Scientist: Which surface of the target does this nanobody cover?

Colleague: A patch of strands, helices and loops on Csx16, a CRISPR-associated protein from Piscirickettsiaceae. All structures and effects here come from prediction, with nothing measured in a lab.

Scientist: The target sequence is: MSTLLVTRHVGTIDWLERQGFRVEKVLQHLDIDSVLTGDKVVGNLPIQLAAEVCEKGGRYFHLEVAVPFEYRGKELSAELLDEFNAQISEFKITRVVDGA

The starting binder is: EVQLVESGGGLVRAGGSLRLSCAASLRTSNFSNYVMGWFRQDPGKEREFVAAIIMIFGDTSYPDSVKGRFTISKDNARNAVYLQMNNLKPEDTAVYYCAVRKLGTRFTTGAPYWGQGTQVTVSS

Predicted complex (target, then binder):
Amino acid sequence: MSTLLVTRHVGTIDWLERQGFRVEKVLQHLDIDSVLTGDKVVGNLPIQLAAEVCEKGGRYFHLEVAVPFEYRGKELSAELLDEFNAQISEFKITRVVDGA
Amino acid sequence: EVQLVESGGGLVRAGGSLRLSCAASLRTSNFSNYVMGWFRQDPGKEREFVAAIIMIFGDTSYPDSVKGRFTISKDNARNAVYLQMNNLKPEDTAVYYCAVRKLGTRFTTGAPYWGQGTQVTVSS
């Protein structure tokens, strides 16, 4: 099993590694067919893709950060992510396929 | 703000086992974005890292001196971690401290919060 970080931002990689996480793959886009049971997927996936991660037995972790207006679109360093109180939340997402 | 309560220390013969517990007691119950772990200290020496677990991921880390003998585990619902210590040796004798720190860079999270410690004594 692997920890897959889906991001374009080197600051996120650095931030996670400073916490002692071992990030084994960094992807700009997740190849859902490559997700194995027990894989940890960290990022900001569209909800339908996060649901597919969970369906495959993977674990989805959403990166939460409140980016101030003046920093939108800018590269965020690990120091800025920490300053903005970046957090990770695990979600179990299930597509509703039958009538509830 | 965070209070850590260690328990489970004691006196044991070499080759024996002990299980330490550490529970966080605080107003918030969400420790998922924290690293919890154990350090130990002999009198007059610096604290030595023993084990850590990243609460949200469950990933663990150990130094070579305890790898294969000690196992850290977690209970996120209770904000607790446990240290199973097997095949204890006299050199494992120390005060064991529970520690917790926020997920983040060391520069922005400050020093870890420490418990008061629990004595582990391993006799020959």

Numbering runs sequentially along each chain, without an antibody scheme. Mutated residues are the binder's, and their contact partners are the target's.

We begin with Asn33Gly, Met55Val and Ala111Tyr. Only Asn33, in CDR1, has steady contacts, lying against Gln87 and Ile88 and hydrogen-bonding to the Ile88 backbone.

Colleague: Predicted binding is weaker, and no reliable pose emerges. Glycine has no side chain to make those contacts, which may matter.

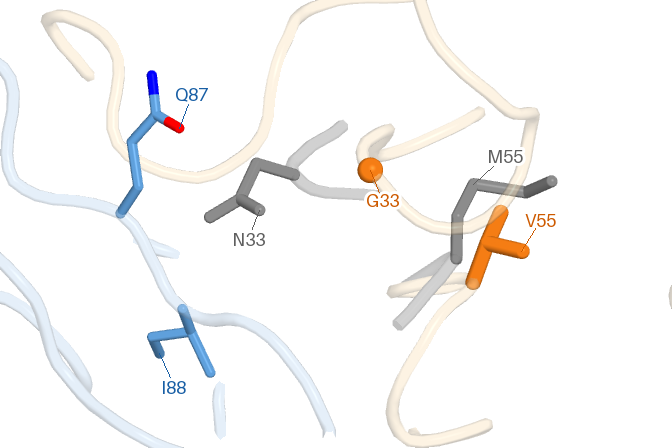
Asn33Gly and Met55Val near target Gln87 and Ile88, with old side chains gray, new ones orange and target residues blue. Each close-up shows one of several predicted models, with close polar atoms joined by dashes; a bond that most other predictions lack is treated as absent in the text.

Scientist: And Asn33Gly with Val35Gln and Phe57Tyr? Val35 grazes Gln19, while Phe57, in CDR2, sits among Phe21, Lys40, Val42, Phe61 and Ile88.

Colleague: They are predicted to be deleterious, leaving the placement uncertain. Tyrosine's hydroxyl may suit that largely nonpolar hollow poorly.

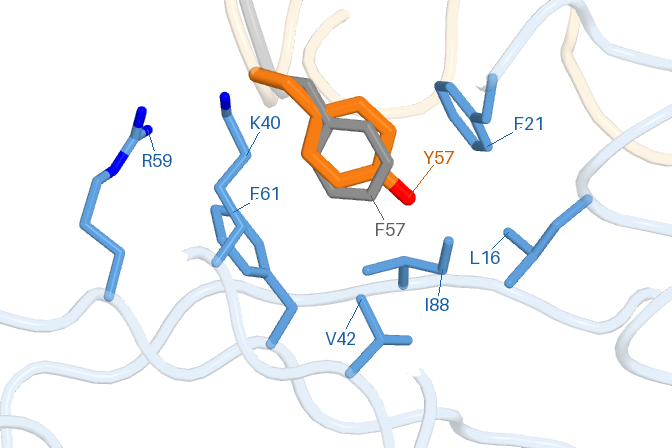
Phe57Tyr, overlaid on the earlier pose, near target Phe21, Val42 and Phe61.

Scientist: Next come Asn33Asp, Ile56Leu and Thr105Arg. Ile56 rests on Phe61, Ile88 and Ser89, its backbone bonding to Arg59. Thr105, in CDR3, hydrogen-bonds to Asp82.

Colleague: Predicted binding is weaker, with no dependable pose. Aspartate lacks asparagine's hydrogen-bond donor, one possible cause.

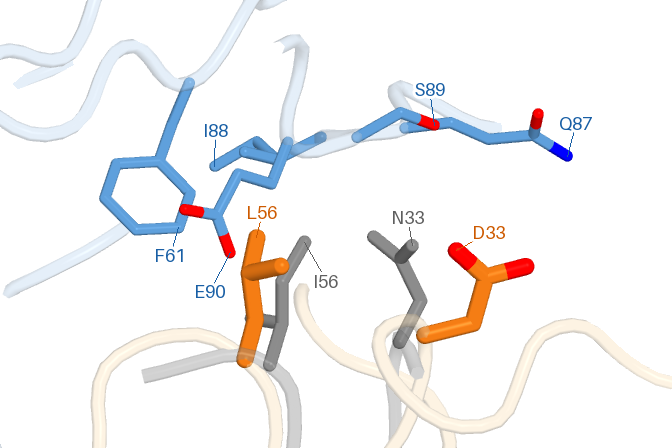
Ile56Leu and Asn33Asp beside target Phe61, Gln87 and Ile88.

Scientist: What about Leu103Gln, Thr105Ala and Thr109Val? Leu103 leans on Gln19, Thr105 bonds to Asp82, and Thr109 has no steady partner.

Colleague: This set is predicted to be deleterious. Without a settled pose, the cause is unclear.

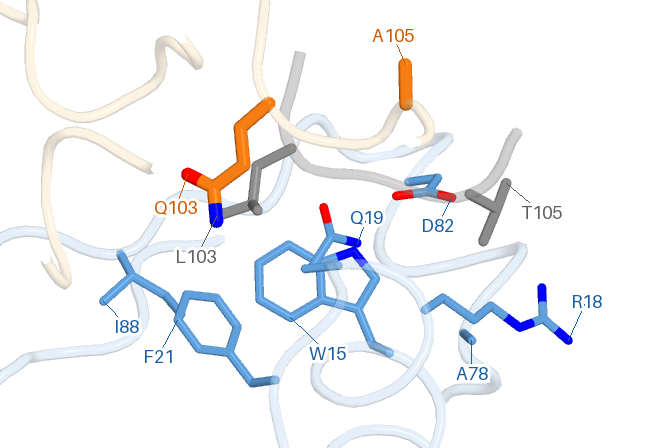
Leu103Gln and Thr105Ala near target Gln19 and Asp82.

Scientist: Now Asn33Asp, Phe57Tyr and Leu103Lys, at the contacts with Ile88, the hollow and Gln19.

Colleague: Predicted binding is weaker and the docking is unresolved. Each mutation adds charge or polarity, perhaps costly to bury.

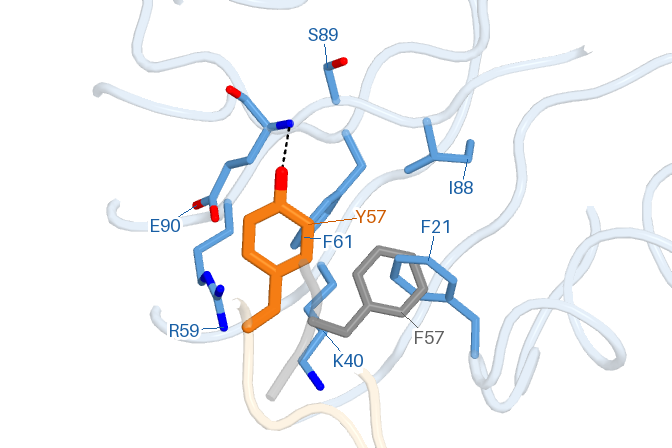
Phe57Tyr among target Phe21, Lys40 and Phe61.

Scientist: How do Ile56Val, Thr108Asn and Thr109Tyr fare? Only Ile56, against Phe61 and Ile88, has steady contacts.

Colleague: They are predicted to be deleterious, with no trustworthy pose. Valine is a carbon smaller and may cover that surface less well.

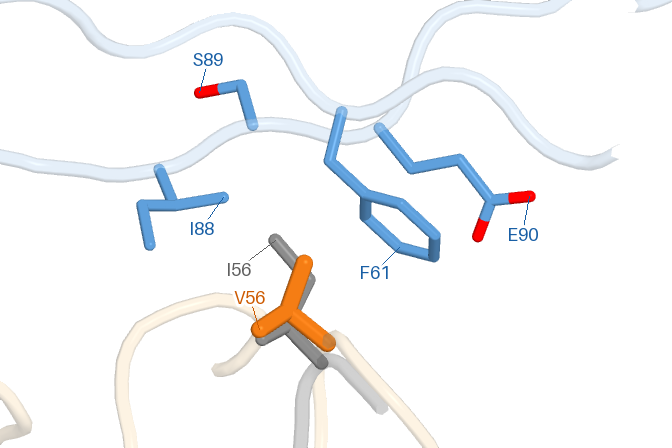
Ile56Val beside target Phe61 and Ile88.

Scientist: Then Ser32Tyr, Ile56Tyr and Phe57Ile? Ser32 lacks a steady contact, while the others share Phe61 and Ile88.

Colleague: Predicted binding is weaker, and the binder finds no clear position. Moving the aromatic bulk along the loop may spoil its fit.

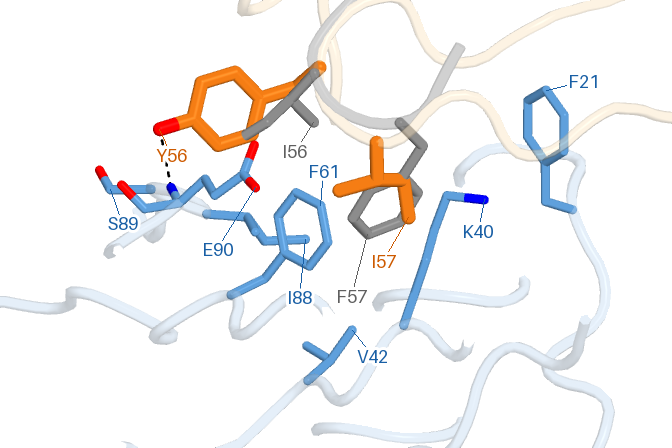
Phe57Ile and Ile56Tyr near target Val42, Phe61 and Ile88.

Scientist: Take Ser32Asn, Ile56Val and Thr105Ser. The last two alter the contacts with Phe61 and Asp82.

Colleague: Though conservative, they are predicted to be deleterious, and the pose is uncertain. Ile56Val recurs, making it a suspect.

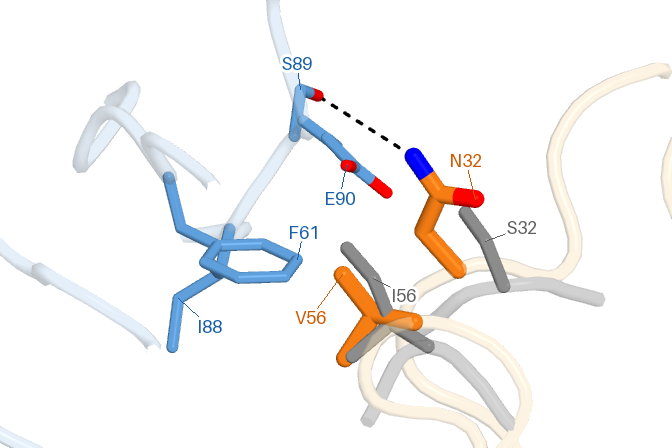
Ile56Val and Ser32Asn near target Phe61 and Ile88.

Scientist: And Asn33Lys, Ile54Pro and Leu103Met? The old residues touch Ile88, Phe21 and Gln19, respectively.

Colleague: Predicted binding is weaker, without a credible pose. Proline could distort CDR2, or lysine could overreach asparagine's short hydrogen bond.

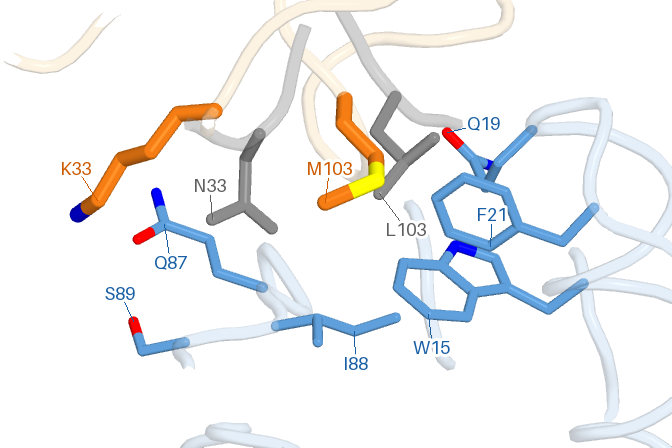
Leu103Met and Asn33Lys near target Gln19, Gln87 and Ile88.

Scientist: What of Asn33Lys, Phe57Trp and Thr105Tyr, enlarging the residues at Ile88, the hollow and Asp82?

Colleague: They are predicted to be deleterious. No pose is reliable, so crowding is only a guess.

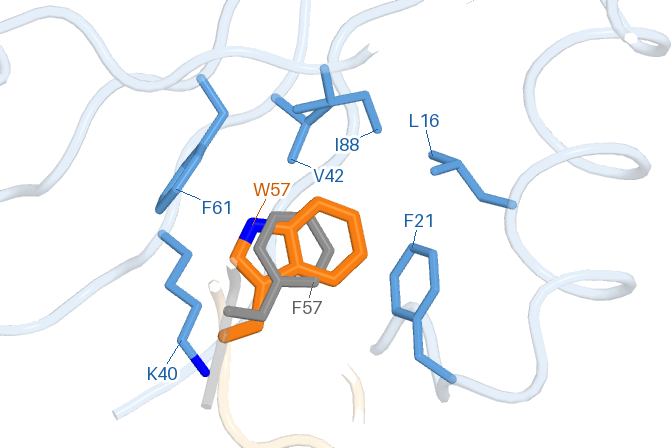
Phe57Trp among target Phe21, Val42 and Phe61.

Scientist: Next are Ile54Met, Phe57Leu and Arg106Tyr. Ile54 touches Phe21, Phe57 occupies the hollow, and Arg106 has no steady partner.

Colleague: Predicted binding is much stronger, and this becomes the baseline. Met54 stays on Phe21. Leu57 keeps Val42, Phe61 and Ile88 and gains a backbone hydrogen bond to Lys40, while Tyr106 makes no steady contact.

Elsewhere, binder Val35 reaches Phe21, Asp59 bonds to Thr3, and Ser61 bonds to the Gly20 backbone, though Ile56 loses Ser89. Leucine may let the loop seat more closely, but no mutation is isolated.

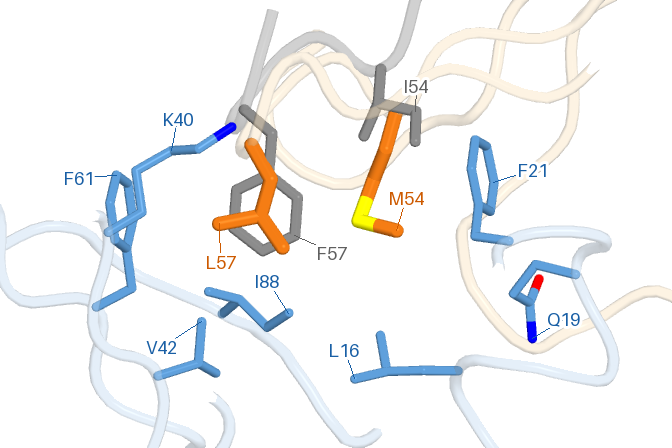
Phe57Leu and Ile54Met near target Phe21, Lys40, Val42 and Phe61.

Scientist: On that baseline, how about Asn33Leu, Ile56Met and Ser61Gly? Asn33 and Ile56 still meet Ile88, and binder Ser61 touches Gly20 and Phe21.

Colleague: They are predicted to be strongly deleterious, and confidence in the pose is gone. Removing two hydrogen-bonding side chains could explain it.

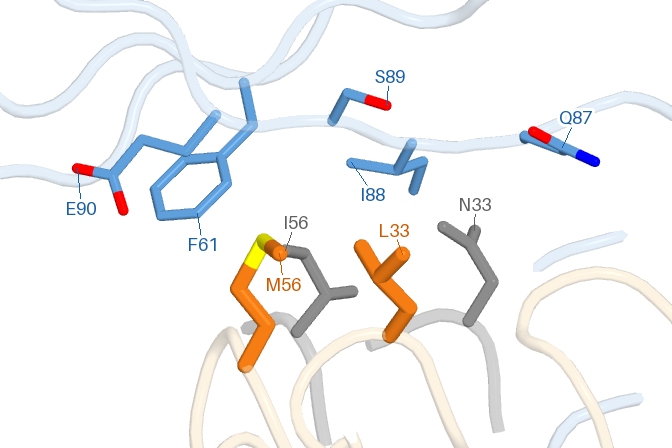
Ile56Met and Asn33Leu beside target Phe61, Gln87 and Ile88.

Scientist: And Ala52Lys, Ile53Phe and Thr60Ser? Ala52 lies against Phe21, which the others only brush.

Colleague: Predicted binding is weaker. Lys52 bonds to the Gln19 backbone and binder Thr105 reaches Arg18, but all three mutated positions leave Phe21, as does binder Ser61. Binder Asp59 loses its Thr3 bond and its salt bridge to Lys40. Lysine may be too large for alanine's spot.

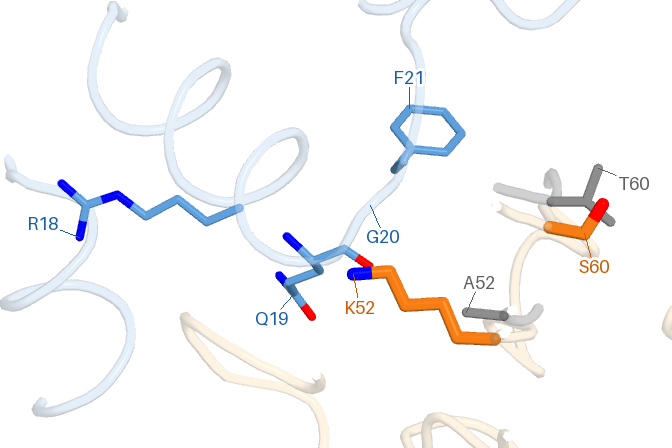
Ala52Lys and Thr60Ser near target Gln19, Gly20 and Phe21.

Scientist: Now Asn33Leu, Ile56Trp and Ser61Lys, again at the contacts with Ile88, Phe61 and Gly20.

Colleague: Predicted binding is much weaker, with no convincing pose. The same two hydrogen-bonding residues are replaced, and added bulk may compound that.

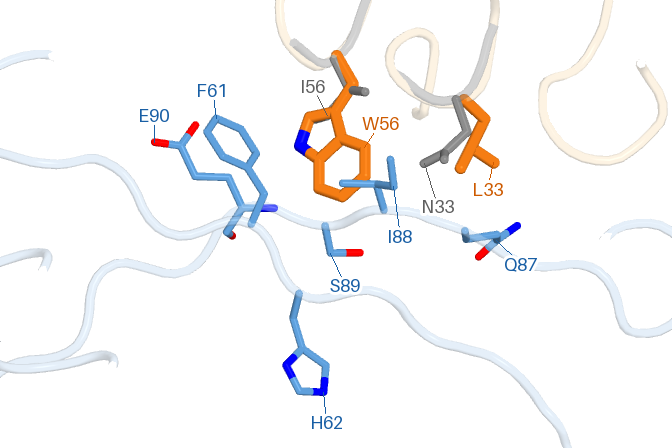
Ile56Trp and Asn33Leu, overlaid on the earlier pose, near target Phe61 and Ile88.

Scientist: What about Asn33Ser, Val35Ser and Ile53Arg? Asn33 bonds to Ile88, Val35 rests on Phe21, and Ile53 skims it.

Colleague: The round is predicted to be strongly deleterious, and the placement is unresolved. Polar replacements probably make poor neighbors for Phe21's ring.

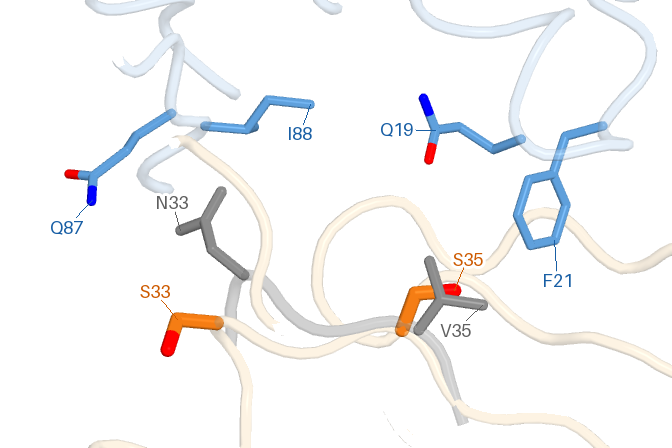
Asn33Ser and Val35Ser, overlaid on the earlier pose, near target Phe21 and Ile88.

Scientist: Then Ile56Phe, Leu57Gln and Gly104Leu? The first two cover Phe61 and Ile88, and Gly104's backbone bonds to Gln19.

Colleague: Predicted binding is far weaker, with no firm pose. Glutamine puts an amide into the nonpolar hollow, and glycine's position may lack room for leucine.

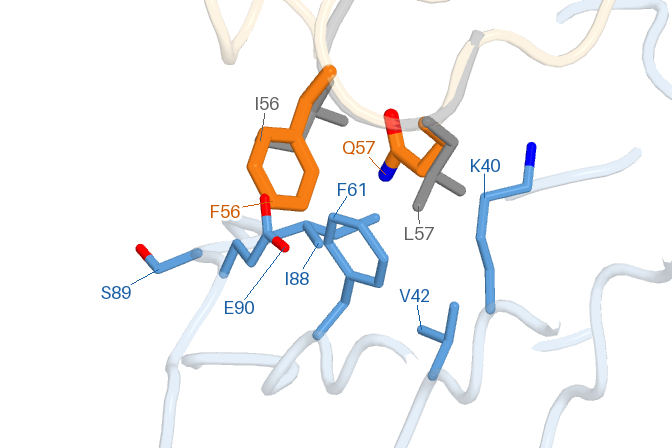
Leu57Gln and Ile56Phe, overlaid on the earlier pose, near target Val42, Phe61 and Ile88.

Scientist: How about Thr28Gly, Arg101Ala and Thr105Gly? Thr28 has no steady contact, Arg101 grazes Gln19, and Thr105 touches Asp82 with a backbone hydrogen bond.

Colleague: They are predicted to be beneficial and join the baseline. Gly28 and Ala101 make no steady contacts, while Gly105's backbone bonds to Gln19. Binder Lys102 gains a salt bridge to Asp82 and a bond to its backbone, Tyr106 bonds to Arg18, and Leu103 leaves Gln19. Smaller residues may let CDR3 rearrange, bringing opposite charges together.

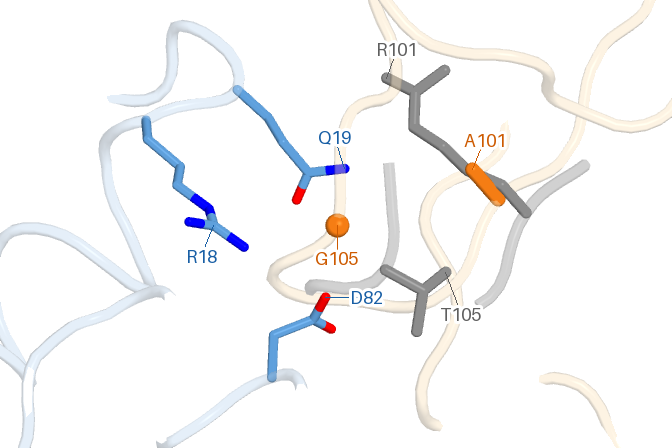
Thr105Gly and Arg101Ala near target Arg18, Gln19 and Asp82.

Scientist: And Asn30Ser, Asp59Leu and Ala111Tyr? Only Asp59 has steady contacts, with its Thr3 hydrogen bond and Lys40 salt bridge.

Colleague: Predicted binding is stronger, so these are kept too. Leu59 trades those polar links for packing on Thr3 and Phe21. Binder Leu57 reaches Leu16, and Tyr106 loses its Arg18 hydrogen bond. Ser30 and Tyr111 have no steady partners. Extra nonpolar burial may outweigh the salt bridge, though the credit cannot be divided.

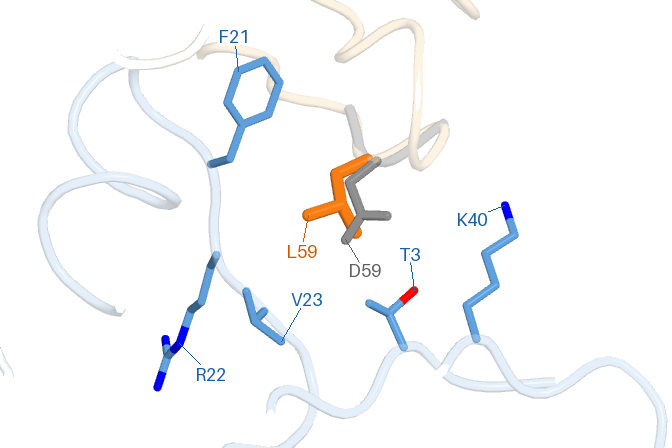
Asp59Leu near target Thr3, Phe21 and Lys40.

Scientist: Which design comes out best overall?

Colleague: That last one, with a confidently modelled interface and much stronger predicted binding than the start. Its sequence is: EVQLVESGGGLVRAGGSLRLSCAASLRGSSFSNYVMGWFRQDPGKEREFVAAIMMILGLTSYPDSVKGRFTISKDNARNAVYLQMNNLKPEDTAVYYCAVAKLGGYFTTGYPYWGQGTQVTVSS

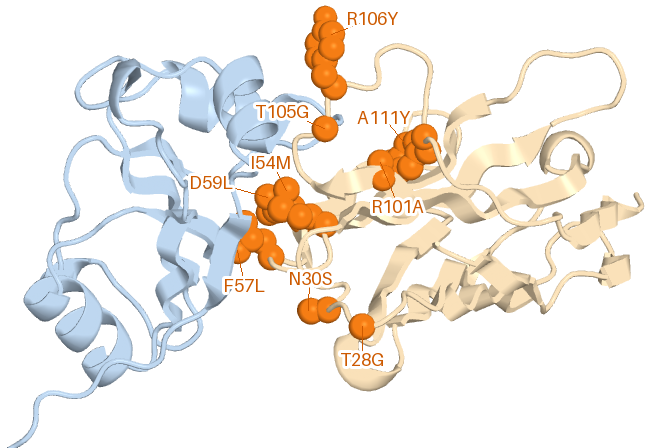
The final complex, with the target pale blue, the binder pale orange and changed side chains as orange spheres.

Scientist: So what does this target want from a binder?

Colleague: The predictions favor nonpolar cover for its hydrophobic patch. Binder Val35, Ala52, Met54 and Leu59 surround target Phe21. Binder Ile56 lies on Phe61 and Ile88, Leu57 on Leu16, Val42 and Phe61, and Leu103 on Trp15 and Ile88.

Around that patch, they favor short polar side chains reaching the target's backbone: Asn33 to Ile88 and Ser61 to Gly20. In CDR3, they favor a positive Lys102 facing Asp82 and glycines at 104 and 105, beside the target's Arg18 and Gln19.

They argue against replacing binder Asn33 or Ile56, putting polar or bulkier residues at 57, and crowding target Phe21 with charge. Since mutations always come in groups, each preference remains an inference.